# Redesigning a nanobody against a Heyndrickxia polyketide cyclase

Target, polyketide cyclase from Heyndrickxia: MAHYKFETKWVFDASSSATMDQVWDVLRSHEYEKWWEGVKAKVLESGDESGIGELRESFFKTKLPYTLSFKNRLTALEKPHLIQLEAYGELEGTGTYHISKSNKLIEVIYIWDVITTKHWMNIMAPIMRPMFKWNHDQVMHQGAVGLAKHLNMKLVQG

Starting nanobody, numbered sequentially along the chain: EVKLVESGGGLVQPGGSLRLSCAASGSIFEDMAVGWYRQTPGKQRDLVADIGILGRTYYGDSVKGRFTISRDNTKNTVYLQMNSLKPEDTAVYYCYGKLAFGDPYWGQGTQVTVSS

A model of the two together, with the target as the first chain:
Amino acid sequence: MAHYKFETKWVFDASSSATMDQVWDVLRSHEYEKWWEGVKAKVLESGDESGIGELRESFFKTKLPYTLSFKNRLTALEKPHLIQLEAYGELEGTGTYHISKSNKLIEVIYIWDVITTKHWMNIMAPIMRPMFKWNHDQVMHQGAVGLAKHLNMKLVQG
Amino acid sequence: EVKLVESGGGLVQPGGSLRLSCAASGSIFEDMAVGWYRQTPGKQRDLVADIGILGRTYYGDSVKGRFTISRDNTKNTVYLQMNSLKPEDTAVYYCYGKLAFGDPYWGQGTQVTVSS
Repeated sequence: MAHYKFETKWVFDASSSATMDQVWDVLRSHEYEKWWEGVKAKVLESGDESGIGELRESFFKTKLPYTLSFKNRLTALEKPHLIQLEAYGELEGTGTYHISKSNKLIEVIYIWDVITTKHWMNIMAPIMRPMFKWNHDQVMHQGAVGLAKHLNMKLVQG
Repeated sequence: EVKLVESGGGLVQPGGSLRLSCAASGSIFEDMAVGWYRQTPGKQRDLVADIGILGRTYYGDSVKGRFTISRDNTKNTVYLQMNSLKPEDTAVYYCYGKLAFGDPYWGQGTQVTVSS
């Protein structure tokens, strides 16, 4: 088994009204299509009263001719600074959002730790890896722009 | 191209057992999440069970503890062992397979009927 980590950092100027609680609530929500262009989800299984254990199927429309999708389950929720999920099935891994505030800036760090098979690595190694990274960066940039617009923040980095 | 062929459906009494098999053609089976959905007339397909590329399983609440999913990558086959069958398990069971990107592949379905 090999691990590949993808890290994305979003920085927002939230000097007017947006709070870490609001950012956390939007990121925790399964209603991605309201703010994240090309991304939607549906709930397959409800979680507990806090939301832990909620299972979603997420769909990402990419620049490639395919839709990326996978199942993911919320595994840790510590409002307003932590959201963790595990992806199952066709793509396996752990996703973690870290939300923090420094002065007037809200920072979101997303870490995606992908677990791959040997066959997947052999097919994807030299030709497909840059294309997946580029596609990942495009999707994450769209998320940064969408969140900034949704909560009326200025996107500083993302 | 992947083709999925189910077998093992049929009529069974309540409390009985049945084993479904789904054989896949092609060389990409081990890169796919594979599993089973079921559908009753007039309803959407419900996920019954699936098993990921690393062997992690998921079961729907109504079948947890009664059904067991497994895969054999050397035979390109996914299995569903169904125990303690109930009339509400009556449905068409569809095998499916999916890569991380792209649309799922579906079998043609096999009827499971649980009736006295």

All structures came from modelling, and every effect on binding was predicted from them rather than measured.

## Round 1: R56I

The substitution R56I replaced a CDR2 arginine that formed a salt bridge with target Glu86 and lay against target Tyr88. Predicted affinity was far lower, and the parent sequence was kept. The variant could not be placed reliably on the target. Losing the charge pair may have mattered in this sequence, although that did not establish a general need for arginine.

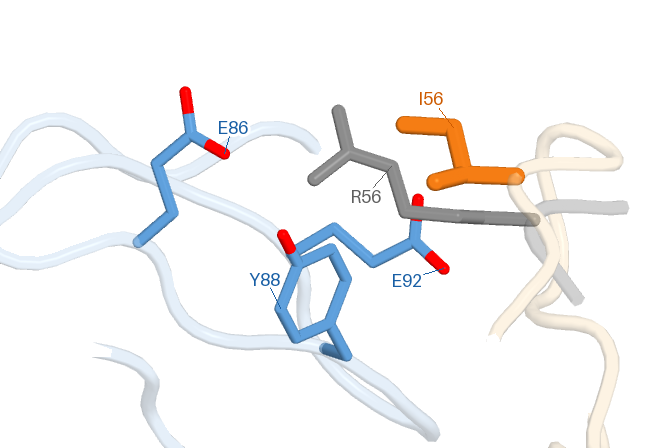
R56I near target Glu86, Tyr88 and Glu92, with the old side chain gray, the new one orange and target residues blue. These views use one predicted model apiece and draw its polar contacts as dashes; the description keeps to bonds found in a majority of the models.

## Round 2: E30N

In CDR1, E30N altered a glutamate that only grazed target His119. The variant ranked about level with the parent sequence and was not adopted. Asn30 made no persistent contact, suggesting that this peripheral position contributed little.

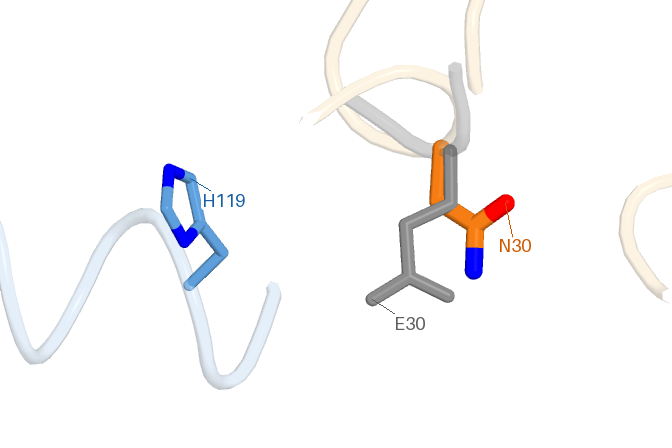
E30N beside target His119.

## Round 3: A33N and A100F

A33N changed a CDR1 alanine resting on target Gly89 and Glu90. A100F changed a CDR3 alanine that touched target Glu90 and Leu91 and shared a backbone hydrogen bond with target Ser69.

The pair scored far below the parent sequence and was discarded. No dependable binding arrangement emerged. Either alanine may have occupied a space too tight for a larger side chain.

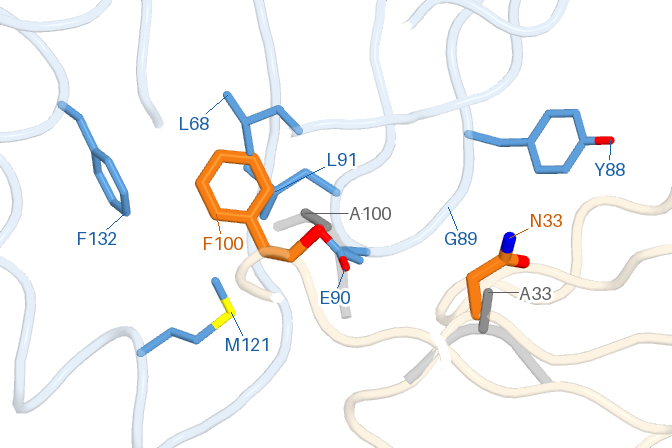
A100F and A33N with target Leu68, Tyr88, Gly89, Glu90, Leu91 and Phe132.

## Round 4: A100N and G102W

Both substitutions fell in CDR3. A100N replaced the alanine beside target Ser69, Glu90 and Leu91, while G102W replaced a glycine that brushed target Tyr66 and Thr67.

The modelled interaction became much weaker, so the parent sequence stood. The variant's position on the target was uncertain. Added bulk might have kept the loop from seating, but neither substitution could be blamed individually.

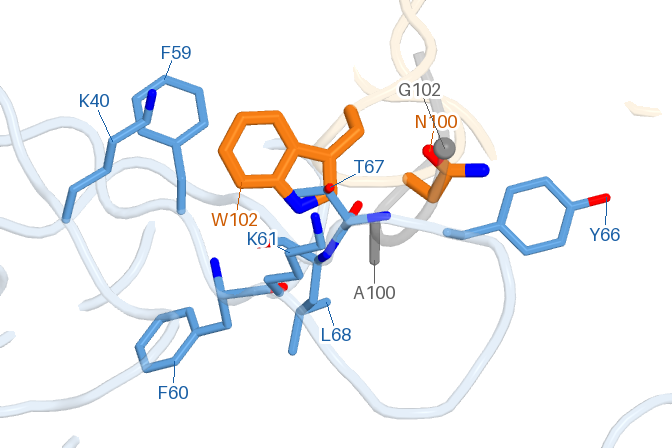
A100N and G102W laid onto the earlier design's pose, near target Phe59, Phe60, Tyr66, Thr67 and Leu68.

## Round 5: L54W and Y96D

L54W enlarged a CDR2 leucine lying against target Met1 and Glu92. Y96D replaced a CDR3 tyrosine that had no consistent target contact.

This variant ranked far worse and was dropped. It gave no trustworthy complex to inspect. Tryptophan may have crowded the interface, or exchanging an aromatic ring for a charge may have disturbed the base of CDR3.

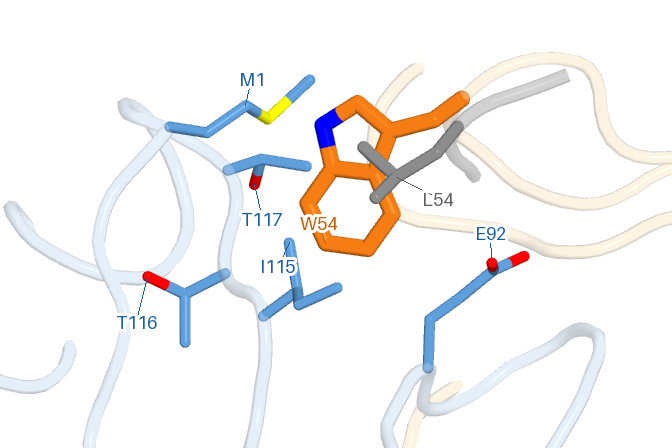
L54W laid onto the earlier design's pose, with target Met1, Glu92, Ile115, Thr116 and Thr117.

## Round 6: E30D and Y58L

E30D shortened the CDR1 glutamate that skimmed target His119, and Y58L replaced a CDR2 tyrosine resting on target Leu55. Predicted affinity was higher, and both substitutions entered the parent sequence.

Asp30 only grazed target Thr117, whereas Leu58 nestled against target Leu55, Lys71 and Tyr88. Binder Tyr37 gained a hydrogen bond to target Lys71, and binder Ile53 gained contact with target Glu90 and a backbone hydrogen bond to target Glu92. A closer fit of the smaller, nonpolar leucine seemed the likelier explanation, though it was not tested alone.

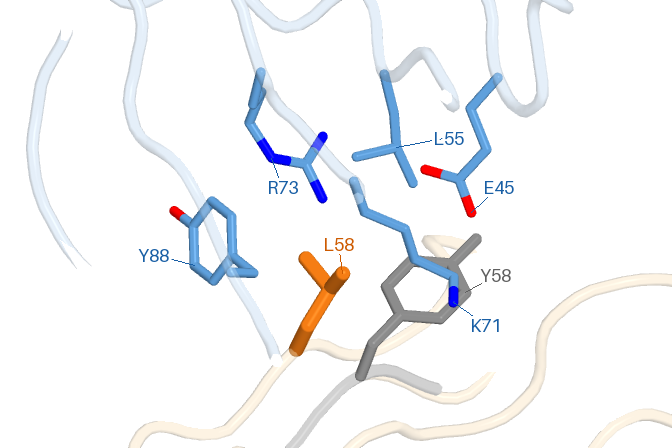
Y58L among target Glu45, Leu55, Lys71, Arg73 and Tyr88.

## Round 7: D50Y and A100S

D50Y removed a CDR2 aspartate that formed a salt bridge with target Lys71. A100S added a hydroxyl to the CDR3 alanine next to target Ser69, Glu90 and Leu91.

Together they were predicted to destabilize the complex greatly, and neither was retained. The new contacts could not be established. Plausible causes included the lost charge pair, the bulk of tyrosine and the cost of burying a hydroxyl.

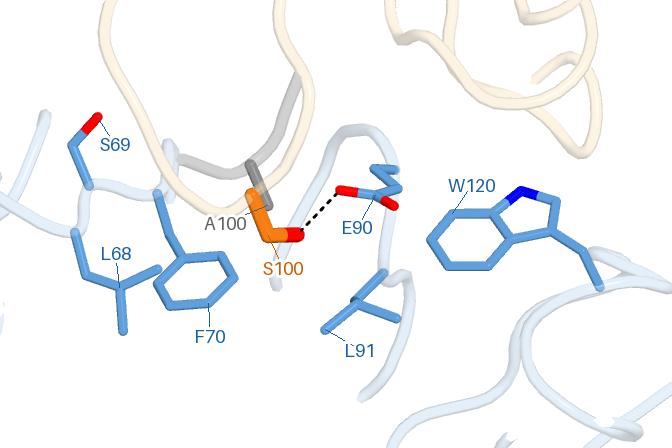
A100S with target Leu68, Ser69, Phe70, Glu90, Leu91 and Trp120.

## Round 8: K98T

K98T replaced a CDR3 lysine that formed a salt bridge with target Glu90 and lay against target Ser69, hydrogen-bonding to its backbone and side chain. The variant scored far below the parent sequence, which was kept. No reliable placement was found. Threonine, short and uncharged, probably could not span these polar partners as lysine had.

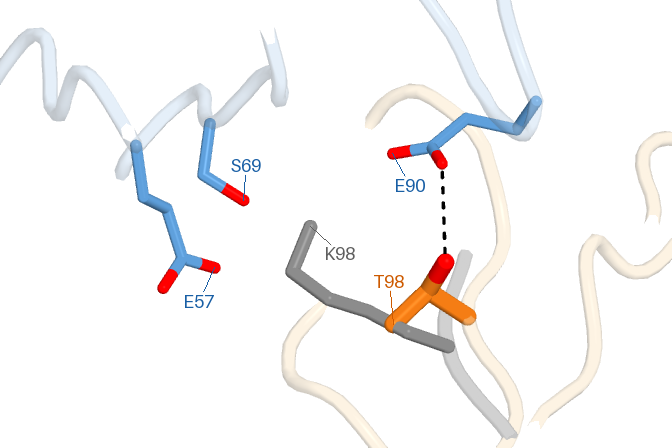
K98T near target Glu57, Ser69 and Glu90.

## Round 9: G102M

G102M gave a side chain to a CDR3 glycine whose backbone now hydrogen-bonded to that of target Thr67. The modelled interaction grew stronger, and the variant became the parent sequence.

Met102 lay against Trp120 and Met124 in a helical part of the target, where its flexible, nonpolar side chain probably helped by covering hydrophobic surface. Binder Asp31 also gained contact with target Trp120, binder Arg56 a hydrogen bond to target Tyr88, and binder Lys64 a salt bridge with target Glu45. These gains apparently outweighed the loss of the glycine's backbone bond and of some contacts made by binder Leu47 and Ile53.

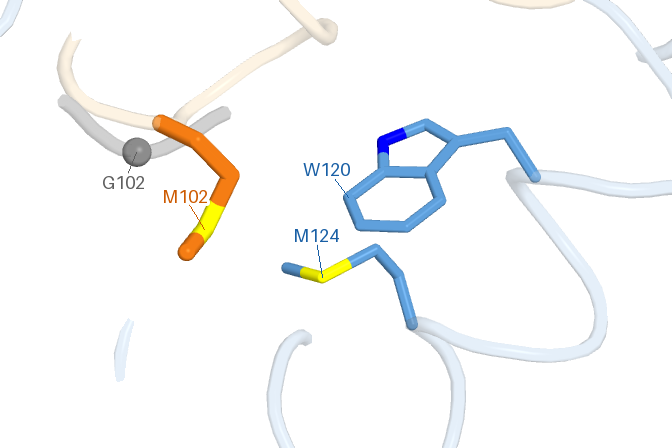
G102M beside target Trp120 and Met124, with the old binder laid onto the new pose.

## Round 10: R56V

R56V replaced the CDR2 arginine, which by now formed salt bridges with target Glu86 and Glu92, hydrogen-bonded to target Tyr88 and the Ala87 backbone, and leaned on Tyr88. Predicted affinity was essentially unchanged, and the parent sequence kept arginine.

Val56 preserved only the packing against target Tyr88. In the binder framework, Arg45 gained a backbone hydrogen bond to target Lys42, and Asp61 gained contact with target Glu45. The arginine's salt bridges thus appeared dispensable here. The contacts did not explain why the similar isoleucine had fared so poorly in round 1, although the parent sequence had since changed.

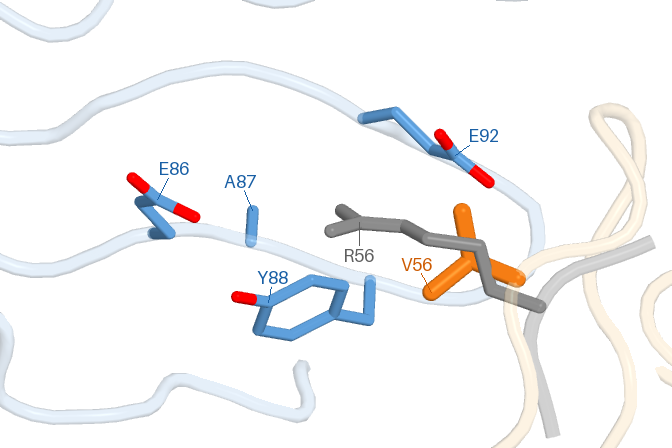
R56V with target Glu86, Ala87, Tyr88 and Glu92.

## Round 11: S27N and D31P

Within CDR1, S27N altered a serine at the fringe of target His119. D31P replaced an aspartate that hydrogen-bonded to target Thr117 and His119 and also touched target Trp120.

The pair ranked far worse and was set aside. Its binding geometry remained unresolved. Proline was the stronger suspect, because it constrains the backbone and cannot reproduce aspartate's side-chain hydrogen bonds.

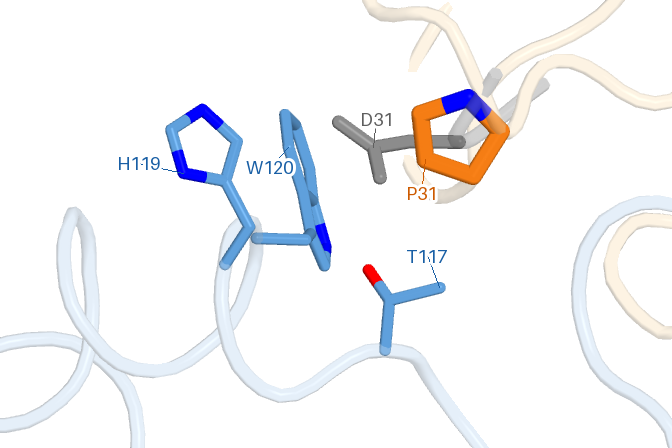
D31P near target Thr117, His119 and Trp120.

## Round 12: R56G and A100I

R56G removed the CDR2 side chain engaging target Glu86, Ala87, Tyr88 and Glu92. A100I enlarged the CDR3 alanine, which now touched target Leu91 and hydrogen-bonded through its backbone to target Trp120.

Predicted affinity fell sharply, and the parent sequence stayed. No convincing complex was obtained. Crowding at binder position 100 would fit the earlier rounds, but glycine might also have loosened CDR2.

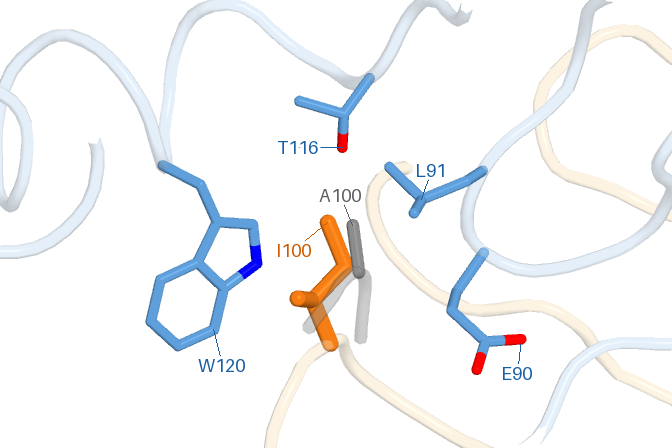
A100I among target Glu90, Leu91, Thr116 and Trp120.

## Round 13: Y96Q and F101L

In CDR3, Y96Q replaced a tyrosine that had come to hydrogen-bond with target Lys71. F101L replaced a phenylalanine surrounded by target Tyr4, Leu91, Trp112, Met128 and Phe132. The variant scored on a par with the parent sequence and was not carried forward.

Gln96 scarcely reached target Lys71, and Leu101 retained only target Phe132. Binder Lys98 traded packing for a hydrogen bond at target Ser69, while binder Arg56 lost its hydrogen bond to target Tyr88. The contacts did not explain why these losses cost so little.

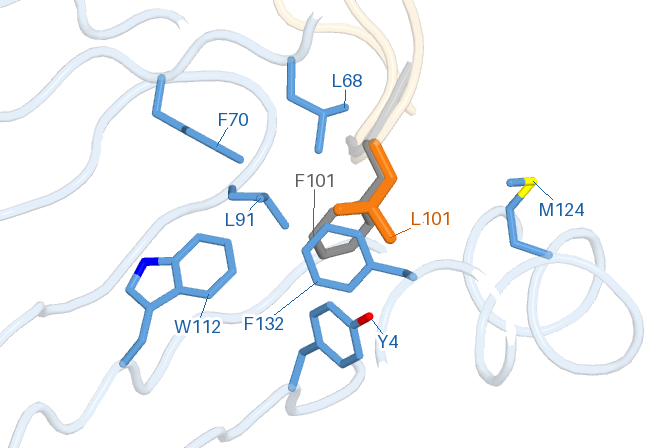
F101L with target Tyr4, Leu68, Phe70, Leu91, Trp112, Met124 and Phe132.

## Round 14: F101Y and D103E

F101Y added a hydroxyl to the CDR3 ring in that same hydrophobic pocket. D103E lengthened a nearby binder aspartate that touched target Tyr66 and hydrogen-bonded to the backbone of target Thr67. The pair was predicted to stabilize the complex, and both joined the parent sequence.

Tyr101 sat against target Leu68, Phe70, Leu91 and Phe132 and formed a hydrogen bond with target Trp112. Glu103 kept the aspartate's contacts. Tyrosine may have helped by combining aromatic packing with a polar bond, although the two substitutions were not separated.

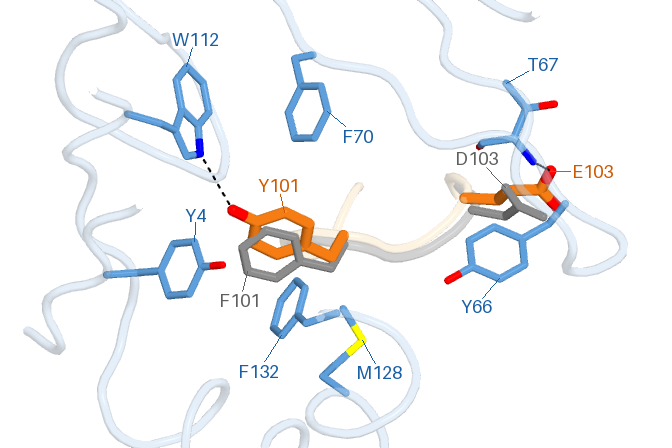
F101Y and D103E with target Tyr4, Tyr66, Thr67, Phe70, Trp112, Met128 and Phe132.

## Round 15: K98S and E103S

K98S shortened the CDR3 lysine linking target Glu90 and the Ser69 backbone. E103S shortened the CDR3 glutamate that met target Tyr66 and Thr67. The variant ranked worse, so both longer residues stayed.

Ser98 offered target Glu90 a hydrogen bond in place of the salt bridge. Ser103 merely brushed target Tyr66, Thr67 and Leu68, and binder Tyr101 lost contact with target Leu68. The serines probably lacked the reach, and at position 98 the charge, to hold this stretch of the target.

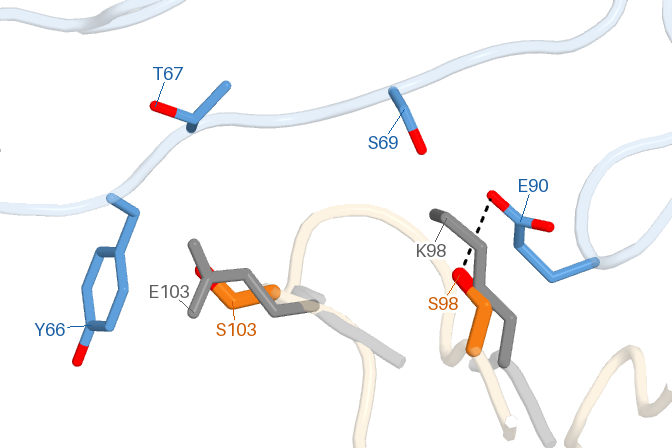
K98S and E103S near target Tyr66, Thr67, Ser69 and Glu90.

## Round 16: D31P

D31P, this time alone, replaced the CDR1 aspartate that hydrogen-bonded to target Thr117 and His119 and rested against target Trp120. The modelled interaction became far weaker, and the parent sequence was retained.

Pro31 touched only target Thr117 and made no hydrogen bonds to the target. Binder Ile53 gained contact with target Glu92, while binder Lys98 lost its packing against target Ser69. Proline alone was therefore enough for a large predicted loss, probably through the missing polar bonds or a constrained loop.

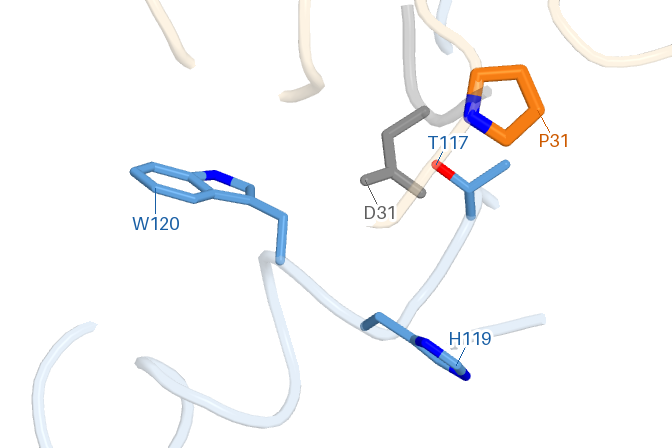
The single substitution D31P with target Thr117, His119 and Trp120.

## The final design and what the predictions favored

The best design came from round 14: EVKLVESGGGLVQPGGSLRLSCAASGSIFDDMAVGWYRQTPGKQRDLVADIGILGRTLYGDSVKGRFTISRDNTKNTVYLQMNSLKPEDTAVYYCYGKLAYMEPYWGQGTQVTVSS

It carried E30D, Y58L, F101Y, G102M and D103E and ranked far better than the starting nanobody. Confidence in its predicted interface was moderate.

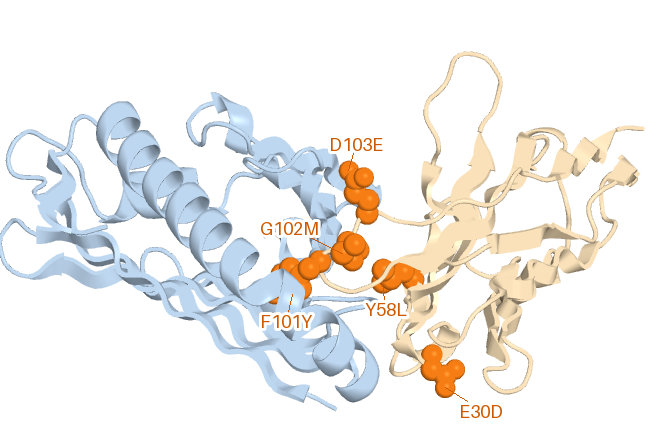
The final complex, with the target pale blue, the binder pale orange and side chains that differ from the start as orange spheres.

The predictions favored a binder with polar anchors beside hydrophobic packing. The clearest anchors were Asp31, hydrogen-bonding to target Thr117 and His119, and the long, positive Lys98, reaching target Ser69 and Glu90. A flexible, nonpolar methionine at binder position 102, against target Trp120, gave the only improvement traced to a single substitution. Binder Leu58, against target Leu55 and Tyr88, and binder Tyr101, in the pocket by target Trp112, were each favored as part of a pair. Either acidic residue at binder position 103 maintained contact with target Tyr66 and Thr67.

On the binder, the predictions argued against proline at 31 and short, neutral residues at 98. Alanine remained the safest choice at 100, since every replacement ranked far worse, though always alongside another substitution. Paired results likewise urged caution with larger residues at 33, 50 and 54, aspartate at 96 and tryptophan at 102. Position 30 appeared tolerant, whereas position 56 gave mixed results and was most safely left as arginine.